Hydrophobic and charged side chains lie close together on the helices and loops of this site, so a binder has to cover nonpolar surface without burying lysine, arginine or acidic groups unpaired. The target is a sigma-70 family RNA polymerase sigma factor from Cloacibacterium, possibly a single domain of it, and the binder is an antibody Fv. All structures and binding effects described here come from computation rather than measurement.

Target sequence: MNFKELISSCLQKNAQSQRELYDYLAPRLFGTCLKYAQNQDDAKDYFQESFILIFKNLHQFNFKSDLFFWAKKITINHCISQLKKNKNLAFTDLETIETHEEINEEEEFSIDQLLKLVQELPTQYKMVFNLYVLDHYSHREIAEMLNISEGTSKSNLSRAKMILKQKITSQQKNTLYYHEK

Starting Fv: VH: QVQLVQSGAEVKKPGASVKVSCKASGYTFTSYAISWVRQAPGQGIEWMGWIDIKDGQPNYAQKVQGRVTMTTDRSTSTAYMDLRSLRSDDTAVYYCARVEGERYLDHIMIGSIDVWGQGTTVTVSS VL: DVVMTQSPLSLPVTLGQPASISCRSSQSLLLILIRARRNWFQQRPGQSPRRLIYKVSNLDSGVPDRFSGSGSGTDFTLKISRVEAEDVGFYYCMQGLLDRITFGGGTKVEIK

Computed backbone of the complex, before any changes:
């Protein structure tokens, strides 16, 4: 795929080129929206809105980075912006939390199971967990994106991990007791 | 027989670019990702990134972000790694490798690397 | 950033004797929540790396049973029960991550 020609044609409003760019980006970017949104309807909205932003800003793409990575950052920033409009968000105050969490590694835990538990996290903890753990943002970057301190970002990550450990431990006990298939 | 066959050795000057090819055979090319690593003389293995063959979407290591482009050609079952703005410390043997992993949403859960190419020596000297 | 610390860096061995290489991850808690994705590779002189062990303890096809892997948490180990001359070379641990790969620094195994 020749991205320079594709992007140039998209900037000239060629409909087929715009559709080709959409088809290249859409599957992964929808997955990004599903990961951040609170429900599937919000994910669909964020996804459509993110594509509007991607096409609006396409002239700024300078080929110094990968096109998908650039588009993904726009999508994540938009998801975060929409989630920040939630007036019930409260980030945990700065605390030094050191945890030596041990989980039963003998029991396999699939990515599907982990991500379902992540989706159940309170929104502020899910945002920090997704940004740091899944999407590899630094605490400094997260602090800027969420308008919090680096210390608050670290504290909320620790809280997210603690909640996940509790949920995993609880599921491991229930699975052993009932042995469901 | 699963094979990854890489292009031949390259000698480049600082500031130039190099494009290394990796031709896959013996398996369904689109069912796996391809990772690129490098090994400088007398050094360990450094991961550079991977590309998902099915959707053509890469993920790059932070150290090379902005200088590397990973692409594929499905019609020839070939993966490519293009490294730009070469420096002397880019002198290394470059390997492609087949990645075992499971896709989930916009992520790949990487388990292992099971097949390696033979390596391509890239020398960057004045 | 995840760092894989491999020890020893150099391992002189005597033919027929056991050998052991260890690897420690600097960050593993969250990845352990999913599953250990720990691997060992052998690189003989002048050759590409070859997988020996995957998922901590599973021997890859065609790998002699004198190789074994073990470990839990942040620590894992490769053992050779009886070193043979063909075992000379470099050994690398690897941890598969979400979207990322991390290698240990390597261990040079050589005959005394």
């Amino acid at each position: 795929m020749n991205f320079k020609e594709l992007i140039s044609s998209c900037l000239q409003k060629n409909a087929q080129s715009q559709r080709e760019l959409y088809d290249y980006l859409a599957p992964r970017l929808f997955g990004t929206c599903l990961k951040y949104a609170q429900n599937q309807d919000d994910a669909k909205d964020y996804f459509q809105e993110s594509f509007i932003l991607i096409f609006k800003n396409l002239h700024q793409f300078n080929f110094k980075s990968d096109l998908f990575f650039w588009a993904k950052k726009i999508t994540i920033n938009h998801c975060i912006s929409q989630l920040k409009k939630n007036k019930n968000l409260a980030f945990t105050d700065l605390e030094t939390i050191e945890t030596h969490e041990e989980i039963n590694e003998e029991e396999e835990f699939s990515i599907d199971q982990l991500l379902k538990l992540v989706q159940e996290l309170p929104t502020q903890y899910k945002m920090v967990f997704n940004l740091y753990v899944l999407d590899h943002y630094s605490h400094r970057e997260i602090a800027e994106m969420l308008n919090i301190s680096e210390g608050t970002s670290k504290s909320n990550l620790s809280r997210a991990k603690m909640i996940l450990k509790q949920k995993i431990t609880s599921q491991q006990k229930n699975t052993l007791y009932y042995h469901e298939k | 027989q699963v094979q990854l066959v890489q292009s031949g050795a390259e000698v480049k000057k600082p500031g130039a670019s190099v494009k290394v090819s990796c031709k896959a055979s013996g398996y369904t090319f689109t069912s796996y990702a391809i990772s690129w690593v490098r090994q400088a003389p007398g050094q360990g293995i450094e991961w550079m990134g991977w590309i998902d063959i099915k959707d053509g979407q890469p993920n790059y290591a932070q150290k090379v972000q902005g200088r590397v482009t990973m692409t594929t050609d499905r019609s020839t079952s070939t993966a490519y790694m293009d490294l730009r703005s070469l420096r002397s410390d880019d002198t290394a043997v470059y390997y492609c490798a087949r990645v075992e992993g499971e896709r989930y949403l916009d992520h790949i859960m990487i388990g292992s690397i099971d097949v390696w190419g033979q390596g391509t020596t890239v020398t960057v000297s004045s | 950033d995840v760092v894989m610390t491999q020890s020893p860096l150099s391992l002189p061995v005597t033919l027929g004797q056991p050998a052991s290489i260890s690897c420690r991850s600097s960050q593993s808690l969250l990845l352990i929540l999913i599953r250990a994705r720990r691997n060992w590779f052998q690189q003989r002189p002048g050759q590409s790396p070859r997988r020996l062990i995957y998922k901590v303890s599973n021997l890859d096809s065609g790998v002699p049973d004198r190789f074994s892997g073990s470990g839990s948490g942040t620590d894992f180990t490769l053992k050779i029960s009886r070193v043979e001359a063909e075992d000379v070379g470099f050994y690398y641990c690897m941890q598969g991550l979400l979207d990322r790969i991390t290698f240990g620094g390597g261990t040079k195994v050589e005959i005394k």

Numbering runs sequentially along each chain. Binder residues carry a VH or VL prefix, and unprefixed residues belong to the target.

In the starting model, CDR-H3 lies against the helical stretch from Arg28 to Lys35 and reaches across to Ile111, Leu115 and Leu134. CDR-H2 meets Arg28 with two aspartates, CDR-L1 covers hydrophobic residues including Leu114 and Val133, and CDR-L3 touches Leu134 and His136. Each candidate is built on and compared with the best design so far, called the reference, which is initially the starting Fv.

With VL R100N, the predicted affinity of the binder for the target falls sharply. VL Arg100, in CDR-L3, rests against His136 in a target loop. Asparagine is much shorter and uncharged, and may be unable to cover the imidazole ring. The candidate has no reliable bound geometry, so this explanation rests on the old contact alone.

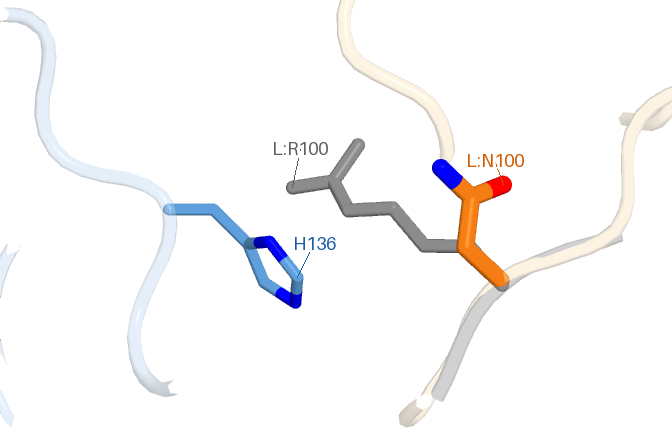
VL R100N laid onto the reference pose beside His136, with the old side chain in gray, the new one in orange and target residues in blue. These views use one predicted model apiece and draw its polar contacts as dashes; the text follows the consensus of the predictions, so the two can differ.

Incorporating VH Y104S/L105G and VL I34D is predicted to reduce affinity greatly. In CDR-H3, VH Tyr104 lies on Asp112 and Leu115, while VH Leu105 covers Gly31, Leu34 and Lys35. VL Ile34, in CDR-L1, only grazes Ile111 and Leu114. The mutations strip away two large side chains and put a charge near nonpolar surface. The complex can no longer be modelled with confidence, and any of the three could be responsible.

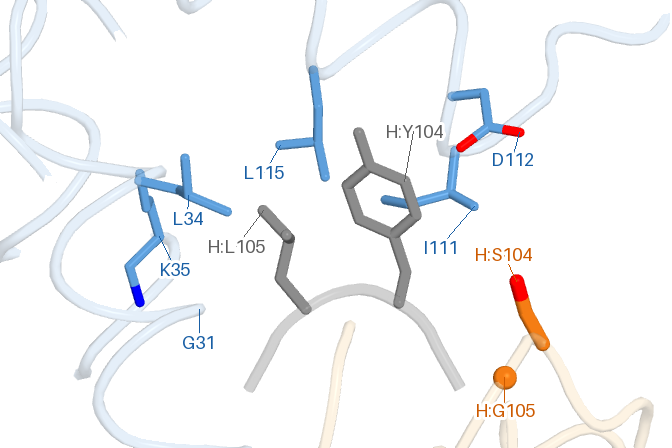
VH Y104S/L105G laid onto the reference pose, with Gly31, Leu34, Lys35, Ile111, Asp112 and Leu115.

Predicted binding under VL L29E is severely impaired. VL Leu29, in CDR-L1, makes only marginal contact with Lys161. A glutamate could in principle pair with that lysine, yet no dependable pose emerges. So light a contact does not explain the size of the loss, although the leucine may help to shape its loop.

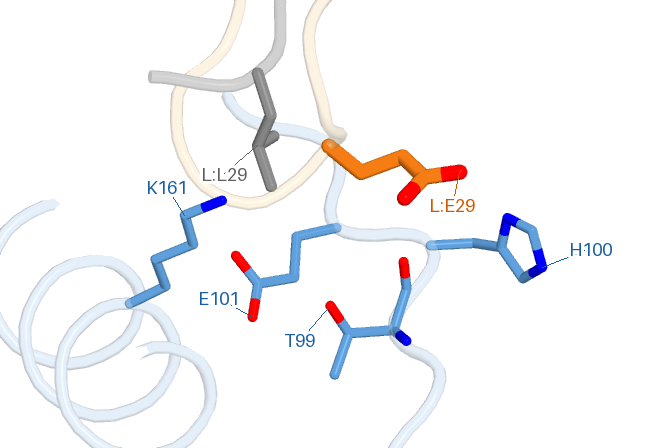
VL L29E laid onto the reference pose, with Thr99, His100, Glu101 and Lys161.

The set VH L105M and VL L30I/R100S falls far short of the reference in predicted binding. Methionine is a more flexible replacement for VH Leu105 over Gly31, Leu34 and Lys35. Isoleucine moves the branch point of VL Leu30, the CDR-L1 residue on Phe129 and Val133, and serine removes most of the side chain that meets His136. The binding mode becomes uncertain. Since shortening VL Arg100 is damaging on its own, the two conservative mutations cannot be judged here.

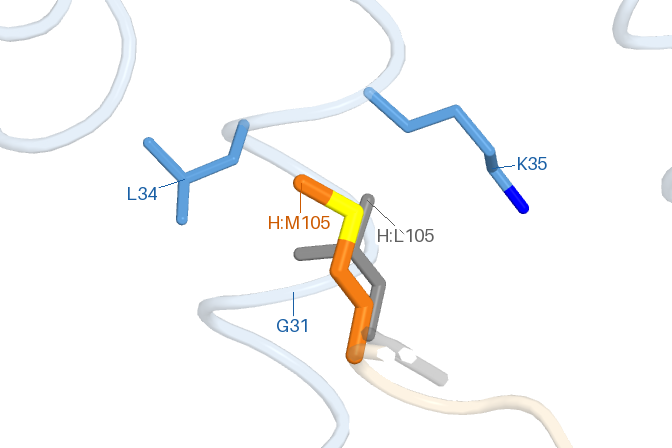
VH L105M laid onto the reference pose, with Gly31, Leu34 and Lys35.

The combination of VH G56D/D106L and VL R100K probably brings a large loss in computed affinity. VH Asp106, in CDR-H3, forms salt bridges with Lys35 and Lys72, hydrogen-bonds to Thr32 and sits against Arg28 and Gly31, albeit near the like charge of Asp135. Leucine can supply none of those polar interactions. Meanwhile VH Gly56, which brushes Tyr24 from CDR-H2, gains a charge, and lysine replaces the arginine on His136. No trustworthy complex is obtained, and the effects cannot be separated.

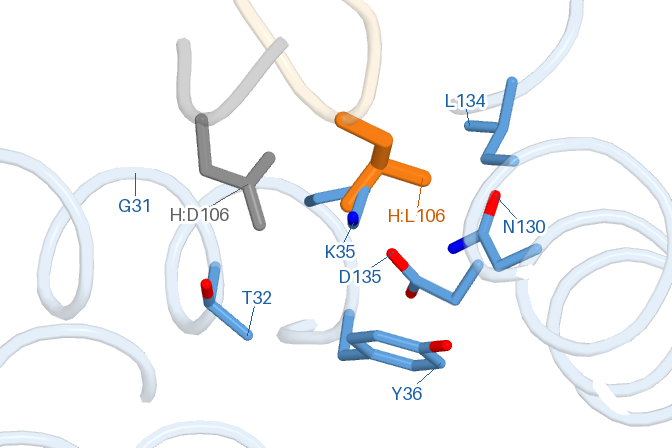
VH D106L laid onto the reference pose, with Gly31, Thr32, Lys35, Tyr36, Asn130, Leu134 and Asp135.

In the calculations, VH L105V and VL L29N/L30K appear to compromise binding heavily. Valine has less reach than VH Leu105 toward Gly31, Leu34 and Lys35. In CDR-L1, asparagine makes the position near Lys161 polar, and lysine brings a charge to the nonpolar contact with Phe129 and Val133. Poorer hydrophobic coverage is a plausible cause, but the pose is too uncertain to show it.

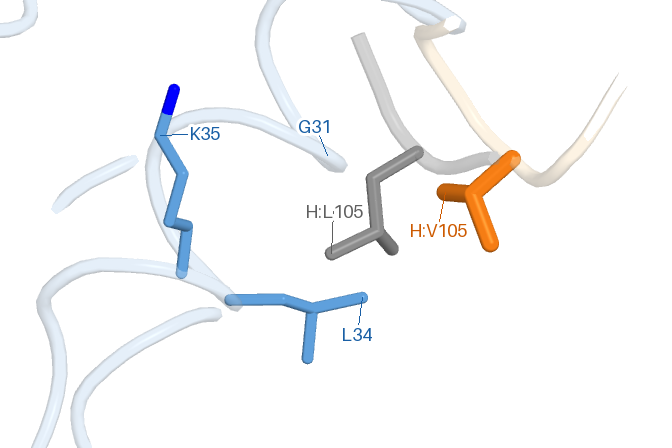
VH L105V laid onto the reference pose, with Gly31, Leu34 and Lys35.

With VH D106E and VL L29M/D99L, the computed affinity drops steeply. Glutamate keeps the charge of VH Asp106 but carries it one methylene further out, which may upset the fit among Thr32, Lys35 and Lys72. VL Leu29 near Lys161 and VL Asp99, a CDR-L3 residue at the edge of Leu134 and His136, make only slight contacts before mutation. The candidate finds no convincing placement, and the loss cannot be assigned to the glutamate alone.

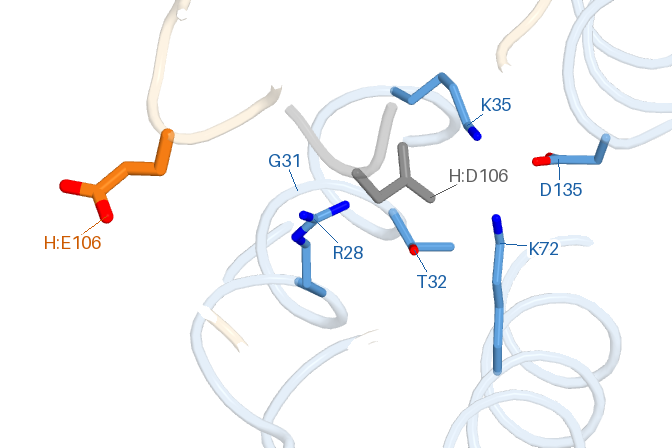
VH D106E laid onto the reference pose, with Arg28, Gly31, Thr32, Lys35, Lys72 and Asp135.

Introducing VH D106S and VL L33V/I34F is expected to weaken binding considerably. Serine can hydrogen-bond but cannot balance the charges of Lys35 and Lys72. In CDR-L1, valine shortens VL Leu33, which touches Ile103, Leu114 and Ile168, and phenylalanine adds bulk near Ile111 and Leu114. The modelled complex is again unreliable, leaving the individual contributions unresolved.

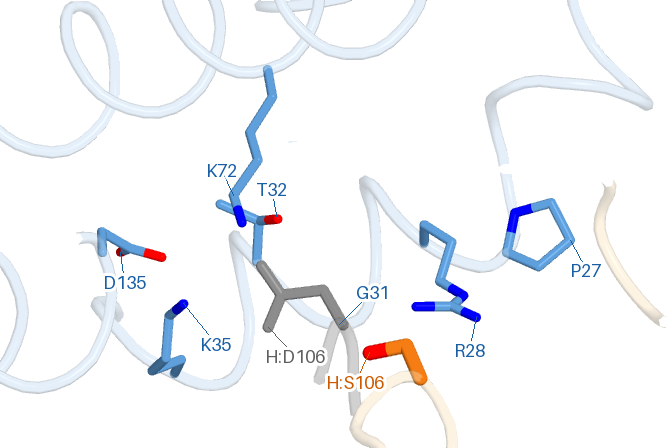
VH D106S laid onto the reference pose, with Pro27, Arg28, Gly31, Thr32, Lys35, Lys72 and Asp135.

Under VL R100K, modelled binding is strongly impaired. Lysine retains the positive charge and much of the length of VL Arg100, but no well-defined pose survives. Together with the asparagine result, this suggests that charge is insufficient and that the flat guanidinium group matters, perhaps for lying against His136. The same mutation could also account for the loss in the earlier set containing VH D106L.

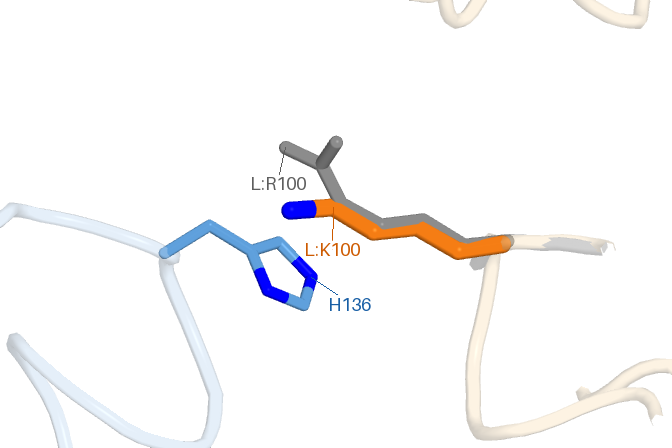
VL R100K laid onto the reference pose beside His136.

The set VH D52M/Q57W and VL I34V outperforms the reference in predicted binding. In CDR-H2, VH Gln57 had hydrogen-bonded to the Tyr24 backbone and touched Tyr24, Arg28 and Phe68. VH Trp57 instead lies on Pro27 and Arg28, where a broad indole ring suits both proline and arginine. VH Met52 gives up a salt bridge to Arg28, and neither it nor VL Val34 keeps a persistent target contact.

The salt bridge from VH Asp55 to Arg28 also disappears, but Arg28 gains hydrogen bonds to VH Asn59 and the backbone of VH Pro58, and VL Ile32 meets Phe109. Aromatic packing and neutral hydrogen bonds thus seem able to replace the ion pairs, although no single mutation can be credited. All three are carried into the new reference.

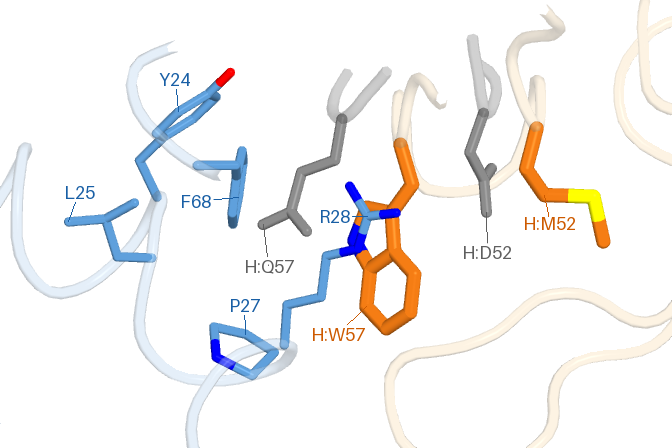
VH D52M/Q57W, with Tyr24, Leu25, Pro27, Arg28 and Phe68.

The likely effect of VH L105Y is a gain in computed affinity. In the reference, VH Leu105 contacts Gly31, Leu34, Lys35 and now also Leu115. Tyrosine keeps all four and adds a hydrogen bond to Gln119. Its ring presumably fills the space left by the side-chain-free Gly31, while its hydroxyl reaches the polar rim.

Elsewhere, VL Asp99 gains a hydrogen bond to His136 and VH Glu102 approaches the like-charged Asp112. The VH Asn59 hydrogen bond to Arg28 is lost, as are a salt bridge from VL Arg35 to Glu106 and the packing of VL Leu98 on Leu134. The mutation is retained, and this candidate becomes the reference.

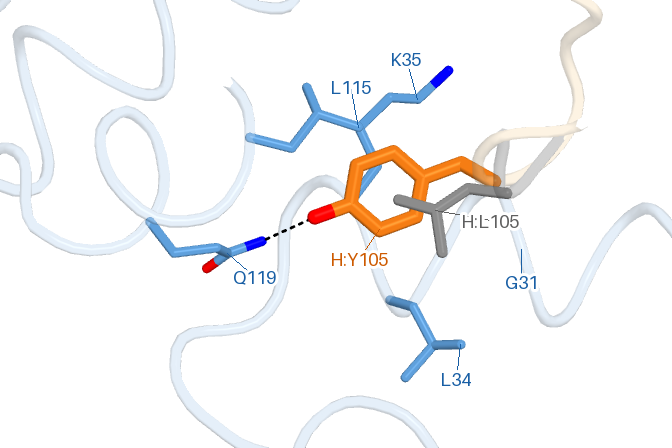
VH L105Y, with Gly31, Leu34, Lys35, Leu115 and Gln119.

By prediction, VH Y105F and VL Q27L/L31N appear to compromise binding badly. VH Phe105 still touches Gly31, Leu34, Lys35 and Gln119, but loses the hydrogen bond and the Leu115 contact. In CDR-L1, VL position 27 stays clear of the target, whereas VL Asn31, unlike the leucine before it, contacts Glu102 and hydrogen-bonds to Glu105.

The pose shifts, restoring VL Leu98 to Leu134 but separating VH Tyr60 from Asp66, VL Leu29 from Lys161 and VL Asp99 from His136. The result is consistent with a role for the tyrosine hydroxyl, though the VL mutations may contribute.

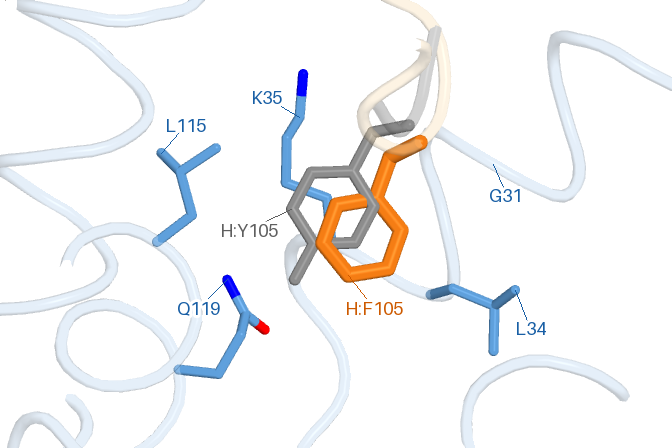
VH Y105F, with Gly31, Leu34, Lys35, Leu115 and Gln119.

With VH Y105S, predicted affinity falls a long way. Serine hydrogen-bonds to the Gly31 backbone but gives up all of the tyrosine's packing and its bond to Gln119. VH Tyr104 gains contact with Asp112, VL Leu98 returns to Leu134 and VH Glu102 moves away from Asp112, none of which compensates. A hydroxyl seems of little use here without a ring to fill the site and carry it to Gln119.

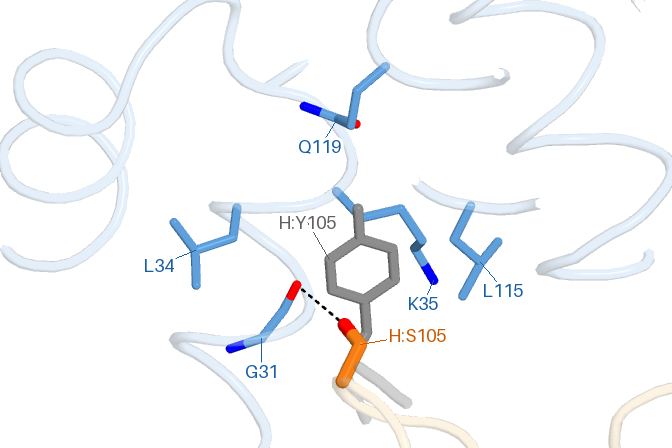
VH Y105S, with Gly31, Leu34, Lys35, Leu115 and Gln119.

Incorporating VH Y104L/Y105V and VL L98K is predicted to reduce affinity substantially. VH Leu104 keeps the tyrosine's contact with Leu115 but loses Ile111. VH Val105 holds Gly31, Lys35 and Leu115 but misses Leu34 and Gln119. In CDR-L3, VL Leu98 had skimmed Ile111, Val133 and Leu134, and the lysine replacing it hydrogen-bonds to the Leu134 backbone while approaching the positive charge of Lys72.

The binder repositions, gaining a salt bridge from VL Asp99 to Arg28 but losing the contacts of VH Pro58 with Arg28, VH Tyr60 with Asp66 and VH His107 with Lys35. Reduced packing and charge repulsion may both contribute.

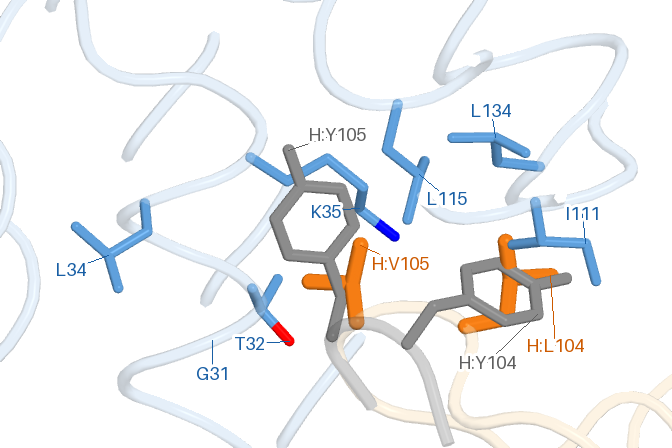
VH Y104L/Y105V, with Gly31, Thr32, Leu34, Lys35, Ile111, Leu115 and Leu134.

The best design overall carries VH D52M/Q57W/L105Y and VL I34V. It is predicted to bind far better than the starting Fv, and its interface is modelled with confidence.

Final Fv: VH: QVQLVQSGAEVKKPGASVKVSCKASGYTFTSYAISWVRQAPGQGIEWMGWIMIKDGWPNYAQKVQGRVTMTTDRSTSTAYMDLRSLRSDDTAVYYCARVEGERYYDHIMIGSIDVWGQGTTVTVSS VL: DVVMTQSPLSLPVTLGQPASISCRSSQSLLLILVRARRNWFQQRPGQSPRRLIYKVSNLDSGVPDRFSGSGSGTDFTLKISRVEAEDVGFYYCMQGLLDRITFGGGTKVEIK

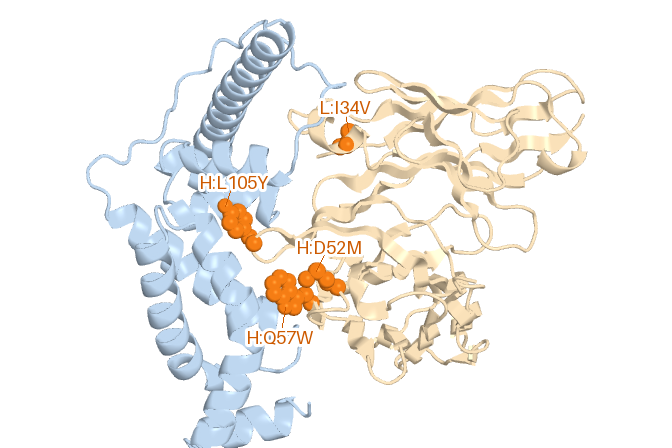
The whole final complex, with the target in pale blue, the binder in pale orange and side chains that differ from the start as orange spheres.

For this target, the predictions favor an interface centered on CDR-H3. The clearest preference is for tyrosine at VH 105, covering Gly31, Leu34, Lys35 and Leu115 and hydrogen-bonding to Gln119. Beside it, VH Tyr104 and VH Met109 cover the Ile111 and Leu115 patch, VH Asp106 pairs with Lys35 and Lys72, and VH His107 hydrogen-bonds to Lys35, Asp135 and the Leu134 backbone. The case for VH Tyr104 and VH Asp106 rests on contacts and combined mutations only, as does that for VH Trp57 over Pro27 and Arg28. On the VL side, the models favor arginine at 100, which in the final design both packs on and hydrogen-bonds to His136, and nonpolar CDR-L1 side chains, with VL Leu29 on Lys161 and Lys165 and VL Leu30 on Val133.

The mutations most clearly disfavored are serine at VH 105, lysine or asparagine at VL 100 and glutamate at VL 29. With less certainty, the predictions also argue against shrinking VH Tyr104, replacing VH Asp106 or placing charges on the hydrophobic positions of CDR-L1 and CDR-L3.